The target is an RNA recognition motif (RRM) from Oceanospirillales.

Target sequence: MNIILAGFTSDVTEAELRELLSRYAEVDELEIIPGDLPEQTVAILTVEASNAEAHWVSRRLTGLYWHGHSLRAYVSLF

Starting nanobody, which receives every edit (both chains are numbered sequentially): QVQLQESGGGLVQAGGSLRLSCAASGSIGRILESGWYRQAPGKQRELLASISLGVSPGYADSVKDRFTISRDNAKNTVYLQINSLKPEDTAVYYCNSELLLARGTYEEYWGQGTQVTVSS

Predicted complex (target, then binder):
């Protein structure tokens, strides 16, 4: 299952994200995709989870205040 | 304000092909995911294909060998190539996009739809 994580800026590192995410899910792959503006940076998470588990993780991440950021998460359609 | 506009529908004979387009305009921010759906009269809207940032395209089993989704980031346009069309493919085709706006908000937008009619 893939989760799109946003709400942070380009100063966030992969190591910081992996440390946070380890509390919620087993992440197989993580890719940080920069945008044209720093606040448009997103992360794509590949997680070993059912659809229901992925949505549960997404709800836990959405609204979480972390490193000065208010996070948002979205489970991709496929 | 953001708008999605579908185009490329029409009347086509069975076995034919169409290329549907979904053009995004306005203060788009960033397109996170786009999907193509269809709805025939009296039926529920059906998800057909999606394309996301950094993820391979996904397809419903019913169309995966005939339909191809793609995007052109320079034009903010998502395409659905629909091949080997059958009368059963007759429907209004809709695009949908999930956007990350400049303020960090997620917003979902739908187009108005484009009619595809496949004659036997």
């Amino acid at each position: 299952m893939n989760i799109i994580l946003a709400g942070f800026t380009s100063d966030v590192t992969e190591a910081e994200l992996r440390e946070l995410l380890s509390r919620y899910a087993e992440v197989d792959e993580l890719e940080i995709i920069p945008g044209d503006l720093p606040e448009q940076t997103v992360a794509i998470l590949t997680v070993e989870a059912s659809n229901a588990e992925a949505h549960w993780v997404s709800r836990r991440l959405t609204g979480l205040y972390w490193h000065g950021h208010s996070l948002r998460a979205y489970v991709s359609l496929f | 304000q953001v708008q999605l506009q579908e185009s490329g529908g029409g009347l086509v004979q069975a076995g034919g092909s169409l290329r549907l387009s979904c053009a995004a305009s306005g203060s788009i921010g960033r397109i996170l995911e786009s999907g193509w759906y269809r709805q025939a009269p009296g039926k529920q809207r059906e998800l057909l294909a999606s394309i996301s940032l950094g993820v391979s395209p996904g397809y419903a089993d019913s169309v995966k060998d005939r339909f191809t989704i793609s995007r052109d980031n320079a034009k903010n346009t998502v395409y659905l190539q629909i091949n080997s069309l059958k009368p059963e493919d007759t429907a209004v085709y809709y695009c949908n996009s999930e956007l990350l706006l400049a303020r960090g908000t997620y917003e979902e937008y739908w187009g108005q739809g484009t009619q595809v009619t496949v004659s036997s």

All structures and changes in binding described here are computed predictions, and none has been measured.

Problem: What happens when the nanobody takes V55→I in CDR2 and Y106→R in CDR3?

Solution: Predicted binding is weaker, and the starting design remains the running best. V55 rests against the target's N2, and Y106 against its A6 and R72. The mutant has no reliable pose, so its contacts are unknown. An arginine beside the target's R72 might be repelled, but the edits cannot be judged separately.

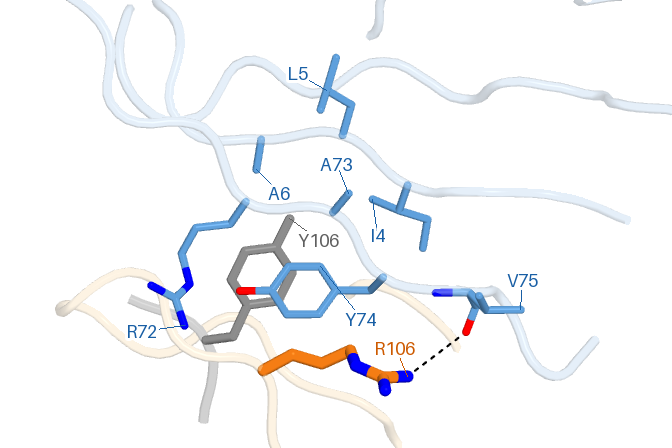
Y106→R near the target's A6, R72 and Y74, with the old side chain gray, the new one orange and target residues blue. Dashes in these pictures mark polar contacts in a single prediction; the text follows the consensus of the predictions, so the two can differ.

Problem: How does V55→G in CDR2 fare together with T105→S in CDR3?

Solution: This mutant is predicted to bind worse and is set aside. Glycine removes the side chain that meets the target's N2, while T105 has no stable contact to lose. A floppier CDR2 is one possible cause, though the pose is too uncertain to tell.

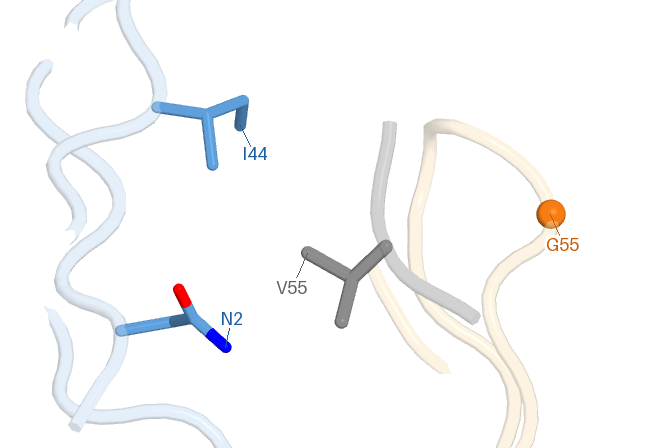
V55→G near the target's N2 and I44, with the mutant laid onto the earlier pose.

Problem: What do Y59→M in CDR2 and G104→R in CDR3 do?

Solution: Predicted affinity is about the same, so neither is kept. Methionine, like the tyrosine before it, only grazes the target's F78. Arginine brushes the target's G7, T9, E39 and H69 where glycine had no lasting contact, but such glancing touches seem to add little.

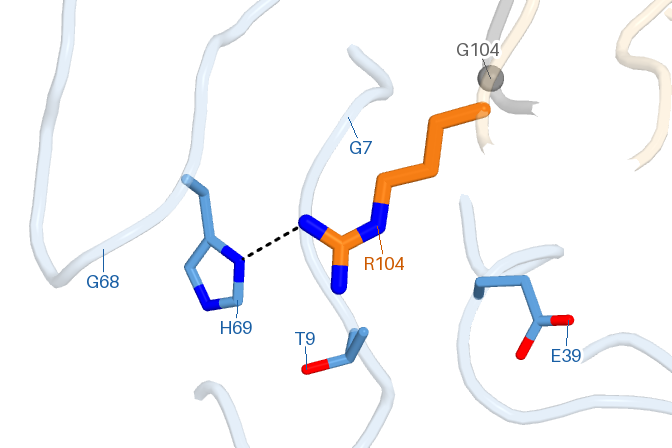
G104→R with the target's G7, T9, E39 and H69.

Problem: What follows from Y106→F alone?

Solution: Predicted binding is much stronger, and this mutant becomes the running best. The ring keeps its contacts with the target's A6 and R72 and now also lies against A73 and Y74. Phenylalanine is tyrosine without the hydroxyl, a group that is costly to bury without a hydrogen-bond partner. Removing it plausibly lets the ring settle closer to these strands.

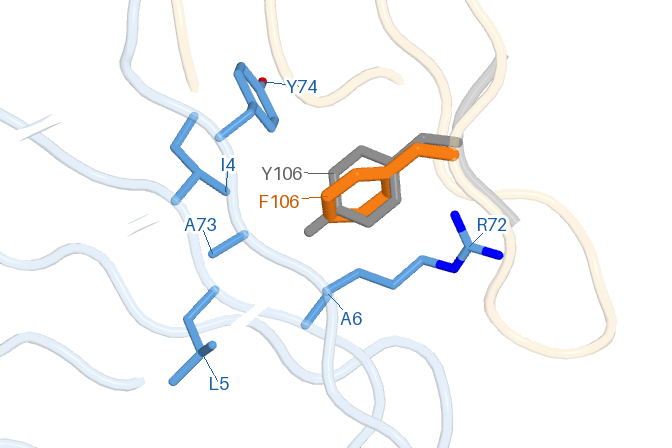
Y106→F among the target's A6, R72, A73 and Y74.

Problem: How does the running best respond to L53→F in CDR2?

Solution: It is predicted to bind far worse, so leucine stays. L53 lightly touches the target's I33, V42 and I44, whereas phenylalanine presses on I33 alone. Both side chains are hydrophobic, which suggests that shape is the difficulty: a broad, rigid ring may not fit among these branched residues.

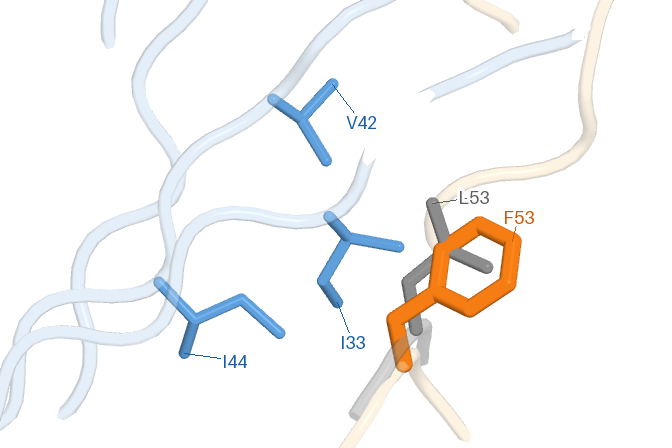
L53→F beside the target's I33, V42 and I44.

Problem: What is the effect of S52→I in CDR2 with E98→R in CDR3?

Solution: Predicted affinity is higher, and both edits enter the running best. Serine hardly reaches the target's I4, while isoleucine packs against I4 and S76, probably covering more nonpolar surface. Position 98 reverses its charge yet still leans on the target's Y74, and arginine can pair favorably with an aromatic ring. Either edit could carry the gain.

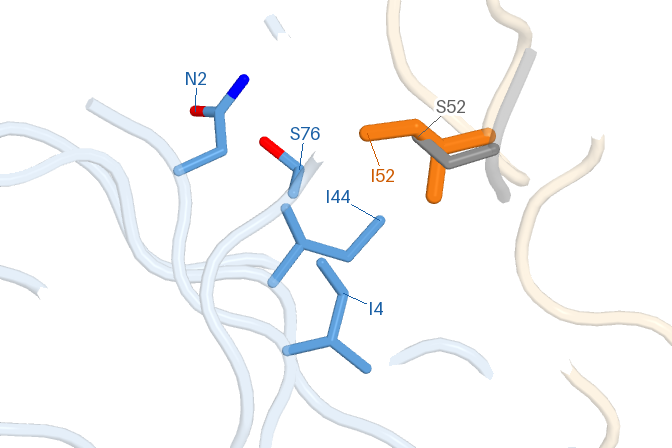
S52→I with the target's I4, I44 and S76.

Problem: What if R30→Y in CDR1 accompanies L100→F in CDR3?

Solution: The pair is expected to hurt and is dropped. R30 hydrogen-bonds to the target's backbone at I33, P34 and Q40. Tyrosine keeps only the bond to P34 and rests on G35 and Q40. At position 100, either residue contacts the target's A6 and Q40. The lost bonds may matter, but so may the added bulk at either site.

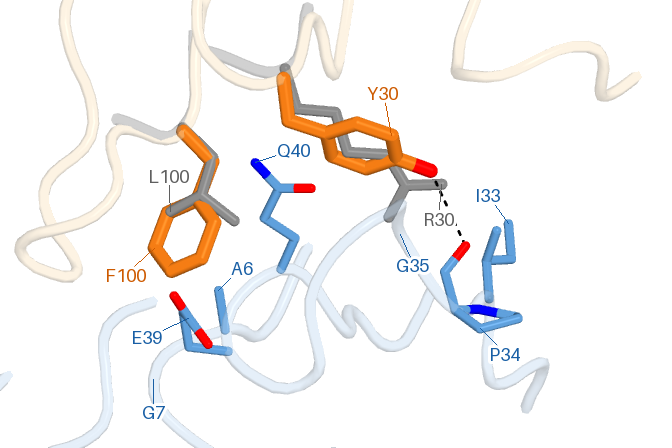
R30→Y and L100→F near the target's A6, I33, P34, G35 and Q40.

Problem: How do E33→Q in CDR1 and F106→Y work together?

Solution: Predicted binding is much weaker, leaving the running best unchanged. The nanobody's E33 packs against the target's Y74, S76 and L77, and hydrogen-bonds to Y74 and the L77 backbone. Glutamine holds S76 and L77, backbone bond included, but loses Y74. Y106 retains only the target's Y74, and the nanobody's L100 leaves the target's A6. Both edited sites thus lose contact.

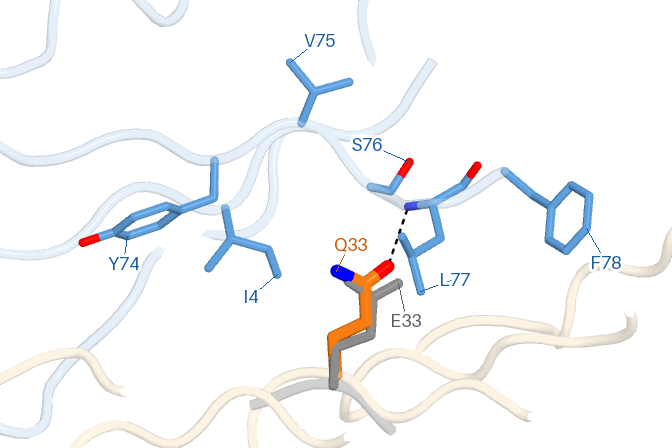
E33→Q beside the target's Y74, S76 and L77.

Problem: And if E33→Q is paired with F106→L?

Solution: Predicted affinity is far lower, and the mutant is discarded. Glutamine again lets go of the target's Y74. Leucine reaches the target's A6 and R72 but not A73 or Y74. The nanobody's R98 gains a hydrogen bond to the target's V75 backbone, which apparently cannot compensate.

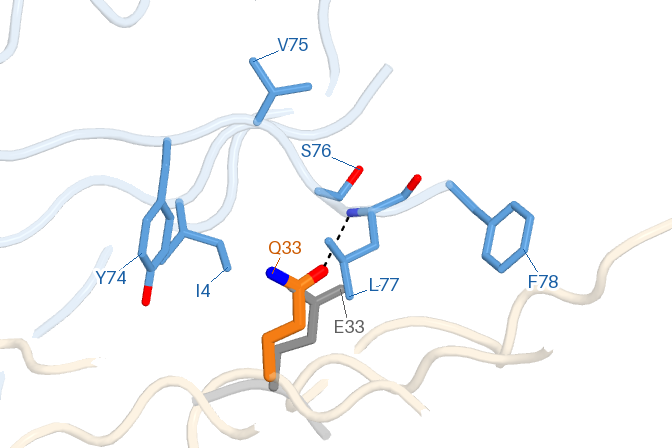
E33→Q with the target's Y74, V75, S76 and L77.

Problem: What comes of E33→S with F106→L?

Solution: This combination is predicted to bind much worse and is not kept. Neither new residue holds a stable contact, and the nanobody shifts on the target. Serine is probably too short to reach as glutamate does, and shrinking both side chains may remove the anchors that fix the pose.

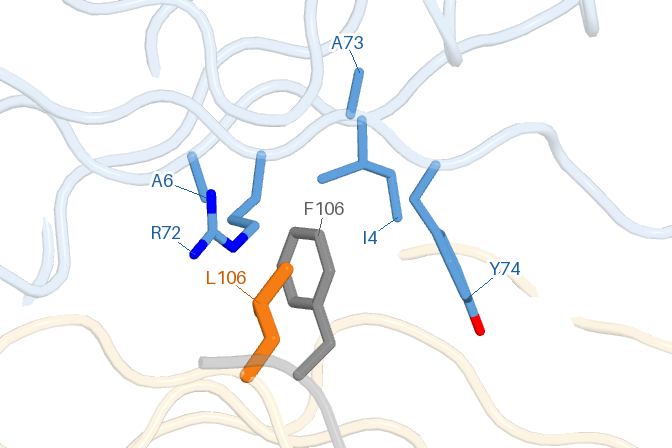
F106→L near the target's A6, R72, A73 and Y74.

Problem: What does F106→Y do by itself?

Solution: Predicted binding is weaker, so F106 stays. Tyrosine touches the target's R72 and Y74 but loses A6 and A73, consistent with the hydroxyl disturbing the ring's fit. The drop is smaller than when E33→Q came with it, implying that the glutamine has a cost of its own.

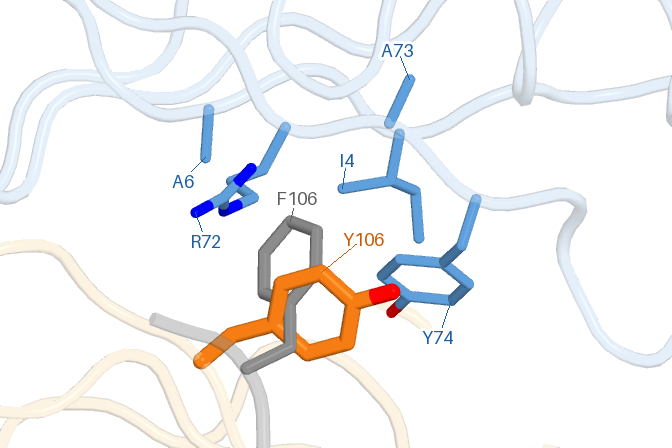
F106→Y near the target's A6, R72, A73 and Y74.

Problem: How do G54→K and G58→V, both in CDR2, affect the complex?

Solution: Predicted affinity hardly moves, and neither is carried forward. Position 54 has no lasting target contact before or after. Valine turns a light touch on the target's F78 into packing, and the backbone of the nanobody's G104 gains a hydrogen bond to the target's R72. These additions bring no clear net benefit.

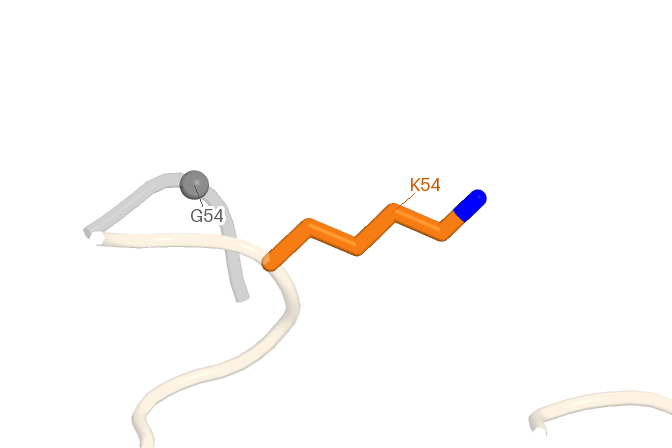
G54→K, with the old binder laid onto the new pose and no target residue close enough to draw.

Problem: What results from I52→M with F106→I?

Solution: The mutant is predicted to bind about as well, and the running best stands. Methionine keeps the target's I4 and S76 and extends to N2. I106 holds the target's R72 and Y74 but gives up A6 and A73, while the nanobody's L32 gains the target's I4 and Y74. Gains may offset losses, so a ring at 106 is not indispensable in every setting.

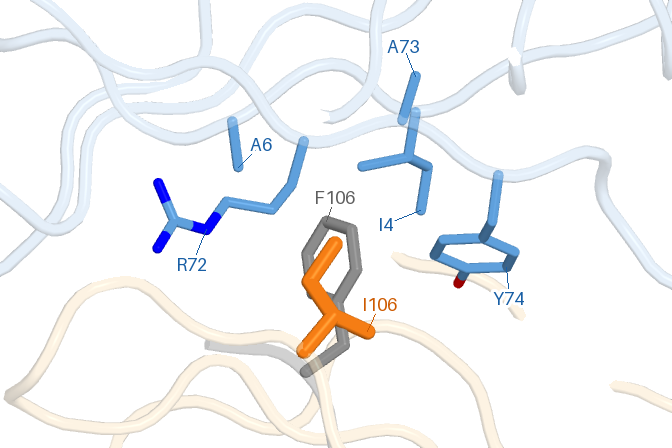
F106→I among the target's A6, R72, A73 and Y74.

Problem: What happens with E33→L alone?

Solution: It is expected to hurt greatly, so glutamate is retained. Leucine touches only the target's L77 and has no polar group to bond with Y74 or the L77 backbone. The nanobody's L100 also loses the target's A6, and F106 loses A73, although V55 regains N2. Glutamate's polar tip seems to help seat the wider interface.

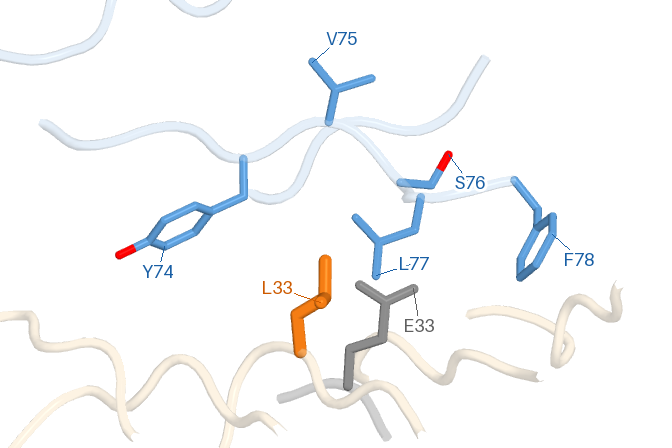
E33→L beside the target's Y74, S76 and L77.

Problem: How does R30→K fare with I52→T?

Solution: Predicted binding is essentially unchanged, and the edits are not adopted. Lysine bonds only to the target's P34 backbone, and threonine keeps I4 but loses S76. The nanobody's V55 picks up the target's N2, while E33 loses its bond to Y74. The contacts do not explain the even result, but they caution against treating any of those lost bonds as essential.

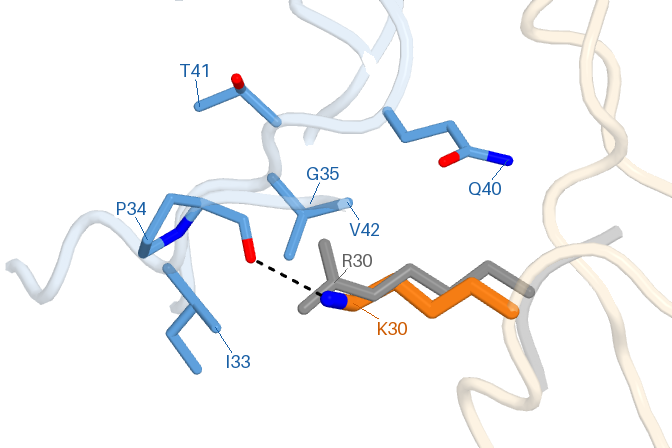
R30→K near the target's I33, P34 and Q40.

Problem: What does G54→R do on its own?

Solution: Predicted affinity stays level, so glycine remains. Arginine forms a salt bridge with the target's E31 and lies against I33, where glycine had no stable contact. A surface salt bridge often barely repays the cost of shedding water and fixing a long side chain, which may be the case here.

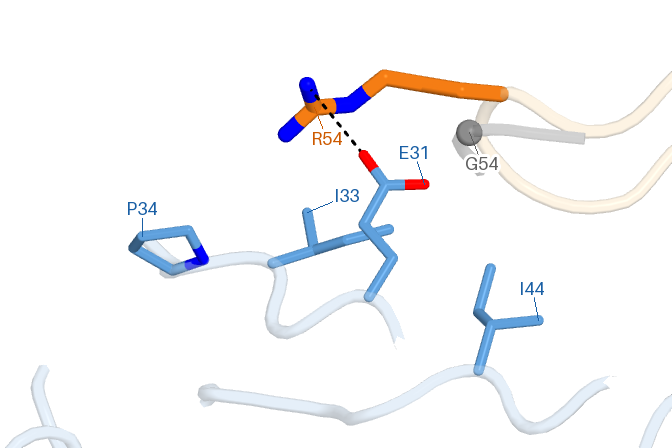
G54→R with the target's E31 and I33.

Problem: What about A102→Y in CDR3?

Solution: It is expected to make little difference and is left out. Alanine skims the target's E39, and tyrosine rests on L37 instead. This contact probably lies too far toward the rim to add much.

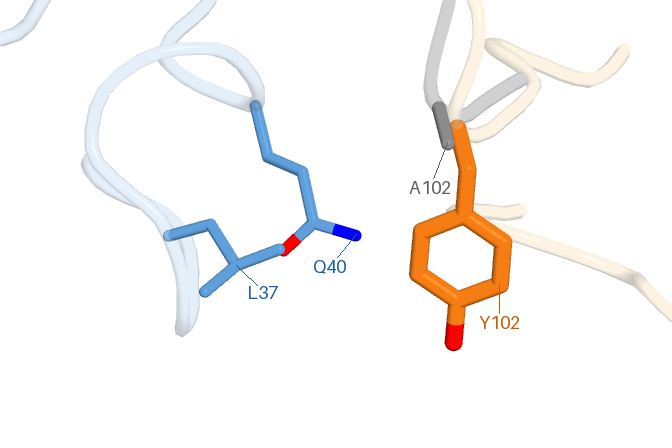
A102→Y near the target's L37 and Q40.

Problem: What is the outcome of V55→I with S56→K in CDR2?

Solution: The mutant is predicted to bind better and becomes the running best. Neither old residue has a steady target contact at this stage. Isoleucine now grazes the target's E31, I33 and I44, lysine packs against N2, and the nanobody's G104 backbone bonds to the target's R72. Lysine may also suit the acidic residues nearby, but the credit cannot be divided. V55→I also appeared in a mutant with weaker predicted binding, alongside Y106→R, so its companions seem to matter.

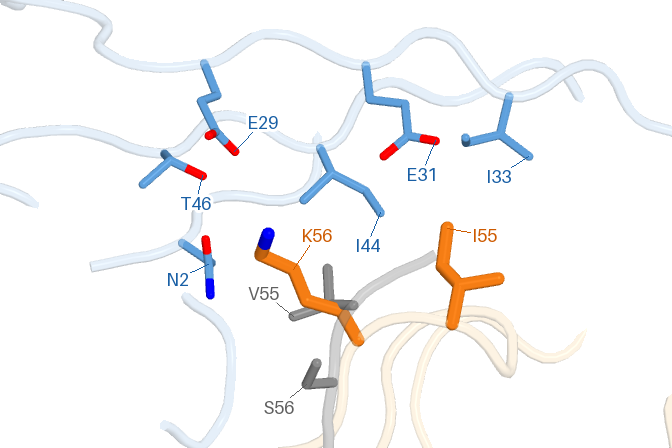
V55→I and S56→K near the target's N2, E29, E31, I33 and I44.

Problem: How do G35→R in CDR1 and I52→L change things?

Solution: Predicted affinity is much lower, and both are rejected. Arginine presses on the target's L77, which glycine only brushed, and leucine keeps I4 and I44 but loses S76. The nanobody's S50 comes off the target's L77, and K56 off N2. Since other edits at 52 were tolerated in pairs, crowding by arginine is the likelier cause, though it is not tested alone.

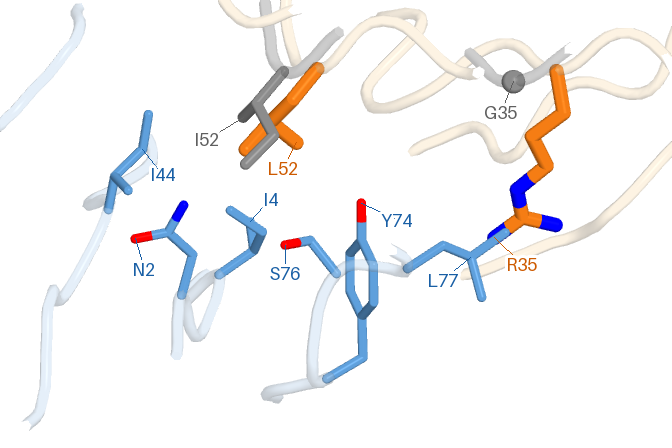
G35→R and I52→L near the target's I4, I44, S76 and L77.

The best design overall carries S52→I, V55→I, S56→K, E98→R and Y106→F. It has a confidently modelled interface and is predicted to bind far better than the starting nanobody.

Final sequence: QVQLQESGGGLVQAGGSLRLSCAASGSIGRILESGWYRQAPGKQRELLASIILGIKPGYADSVKDRFTISRDNAKNTVYLQINSLKPEDTAVYYCNSRLLLARGTFEEYWGQGTQVTVSS

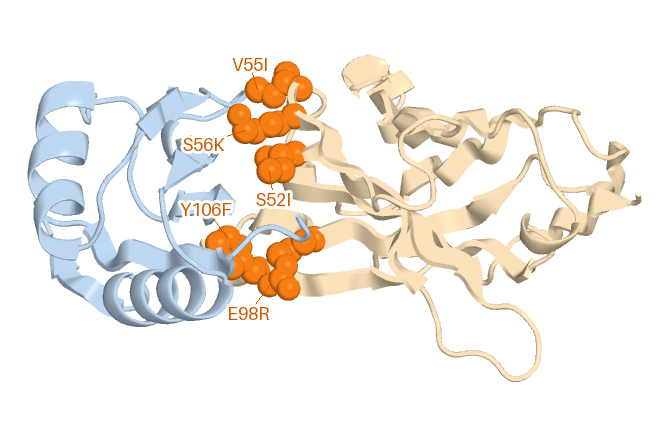
The final complex, with the target pale blue, the binder pale orange and side chains that differ from the start as orange spheres.

The predictions favor a binder that covers this target's strands with well-fitted nonpolar side chains. The clearest preferences are phenylalanine at binder position 106, against the target's A6, R72, A73 and Y74, and leucine at 53, against I33, V42 and I44. Isoleucine at 52 covers the target's I4, I44 and S76, though that position appears more flexible in its demands. R98 on the target's Y74, and I55 with K56 near its N2, are supported only as parts of pairs.

Among polar contacts, the predictions favor glutamate at binder position 33, bonded to the target's Y74 and L77 backbone. The binder's R30 and G104 add hydrogen bonds, while its L47, S50 and A60 cover the target's tail at L77 and F78, and L100 meets A6 and Q40.

They disfavor tyrosine at binder position 106, phenylalanine at 53, replacing E33 and, less certainly, bulk at 35. New contacts from binder positions 54, 58 and 102 bring little predicted gain, so close fit at the center appears to count for more than reach at the edges.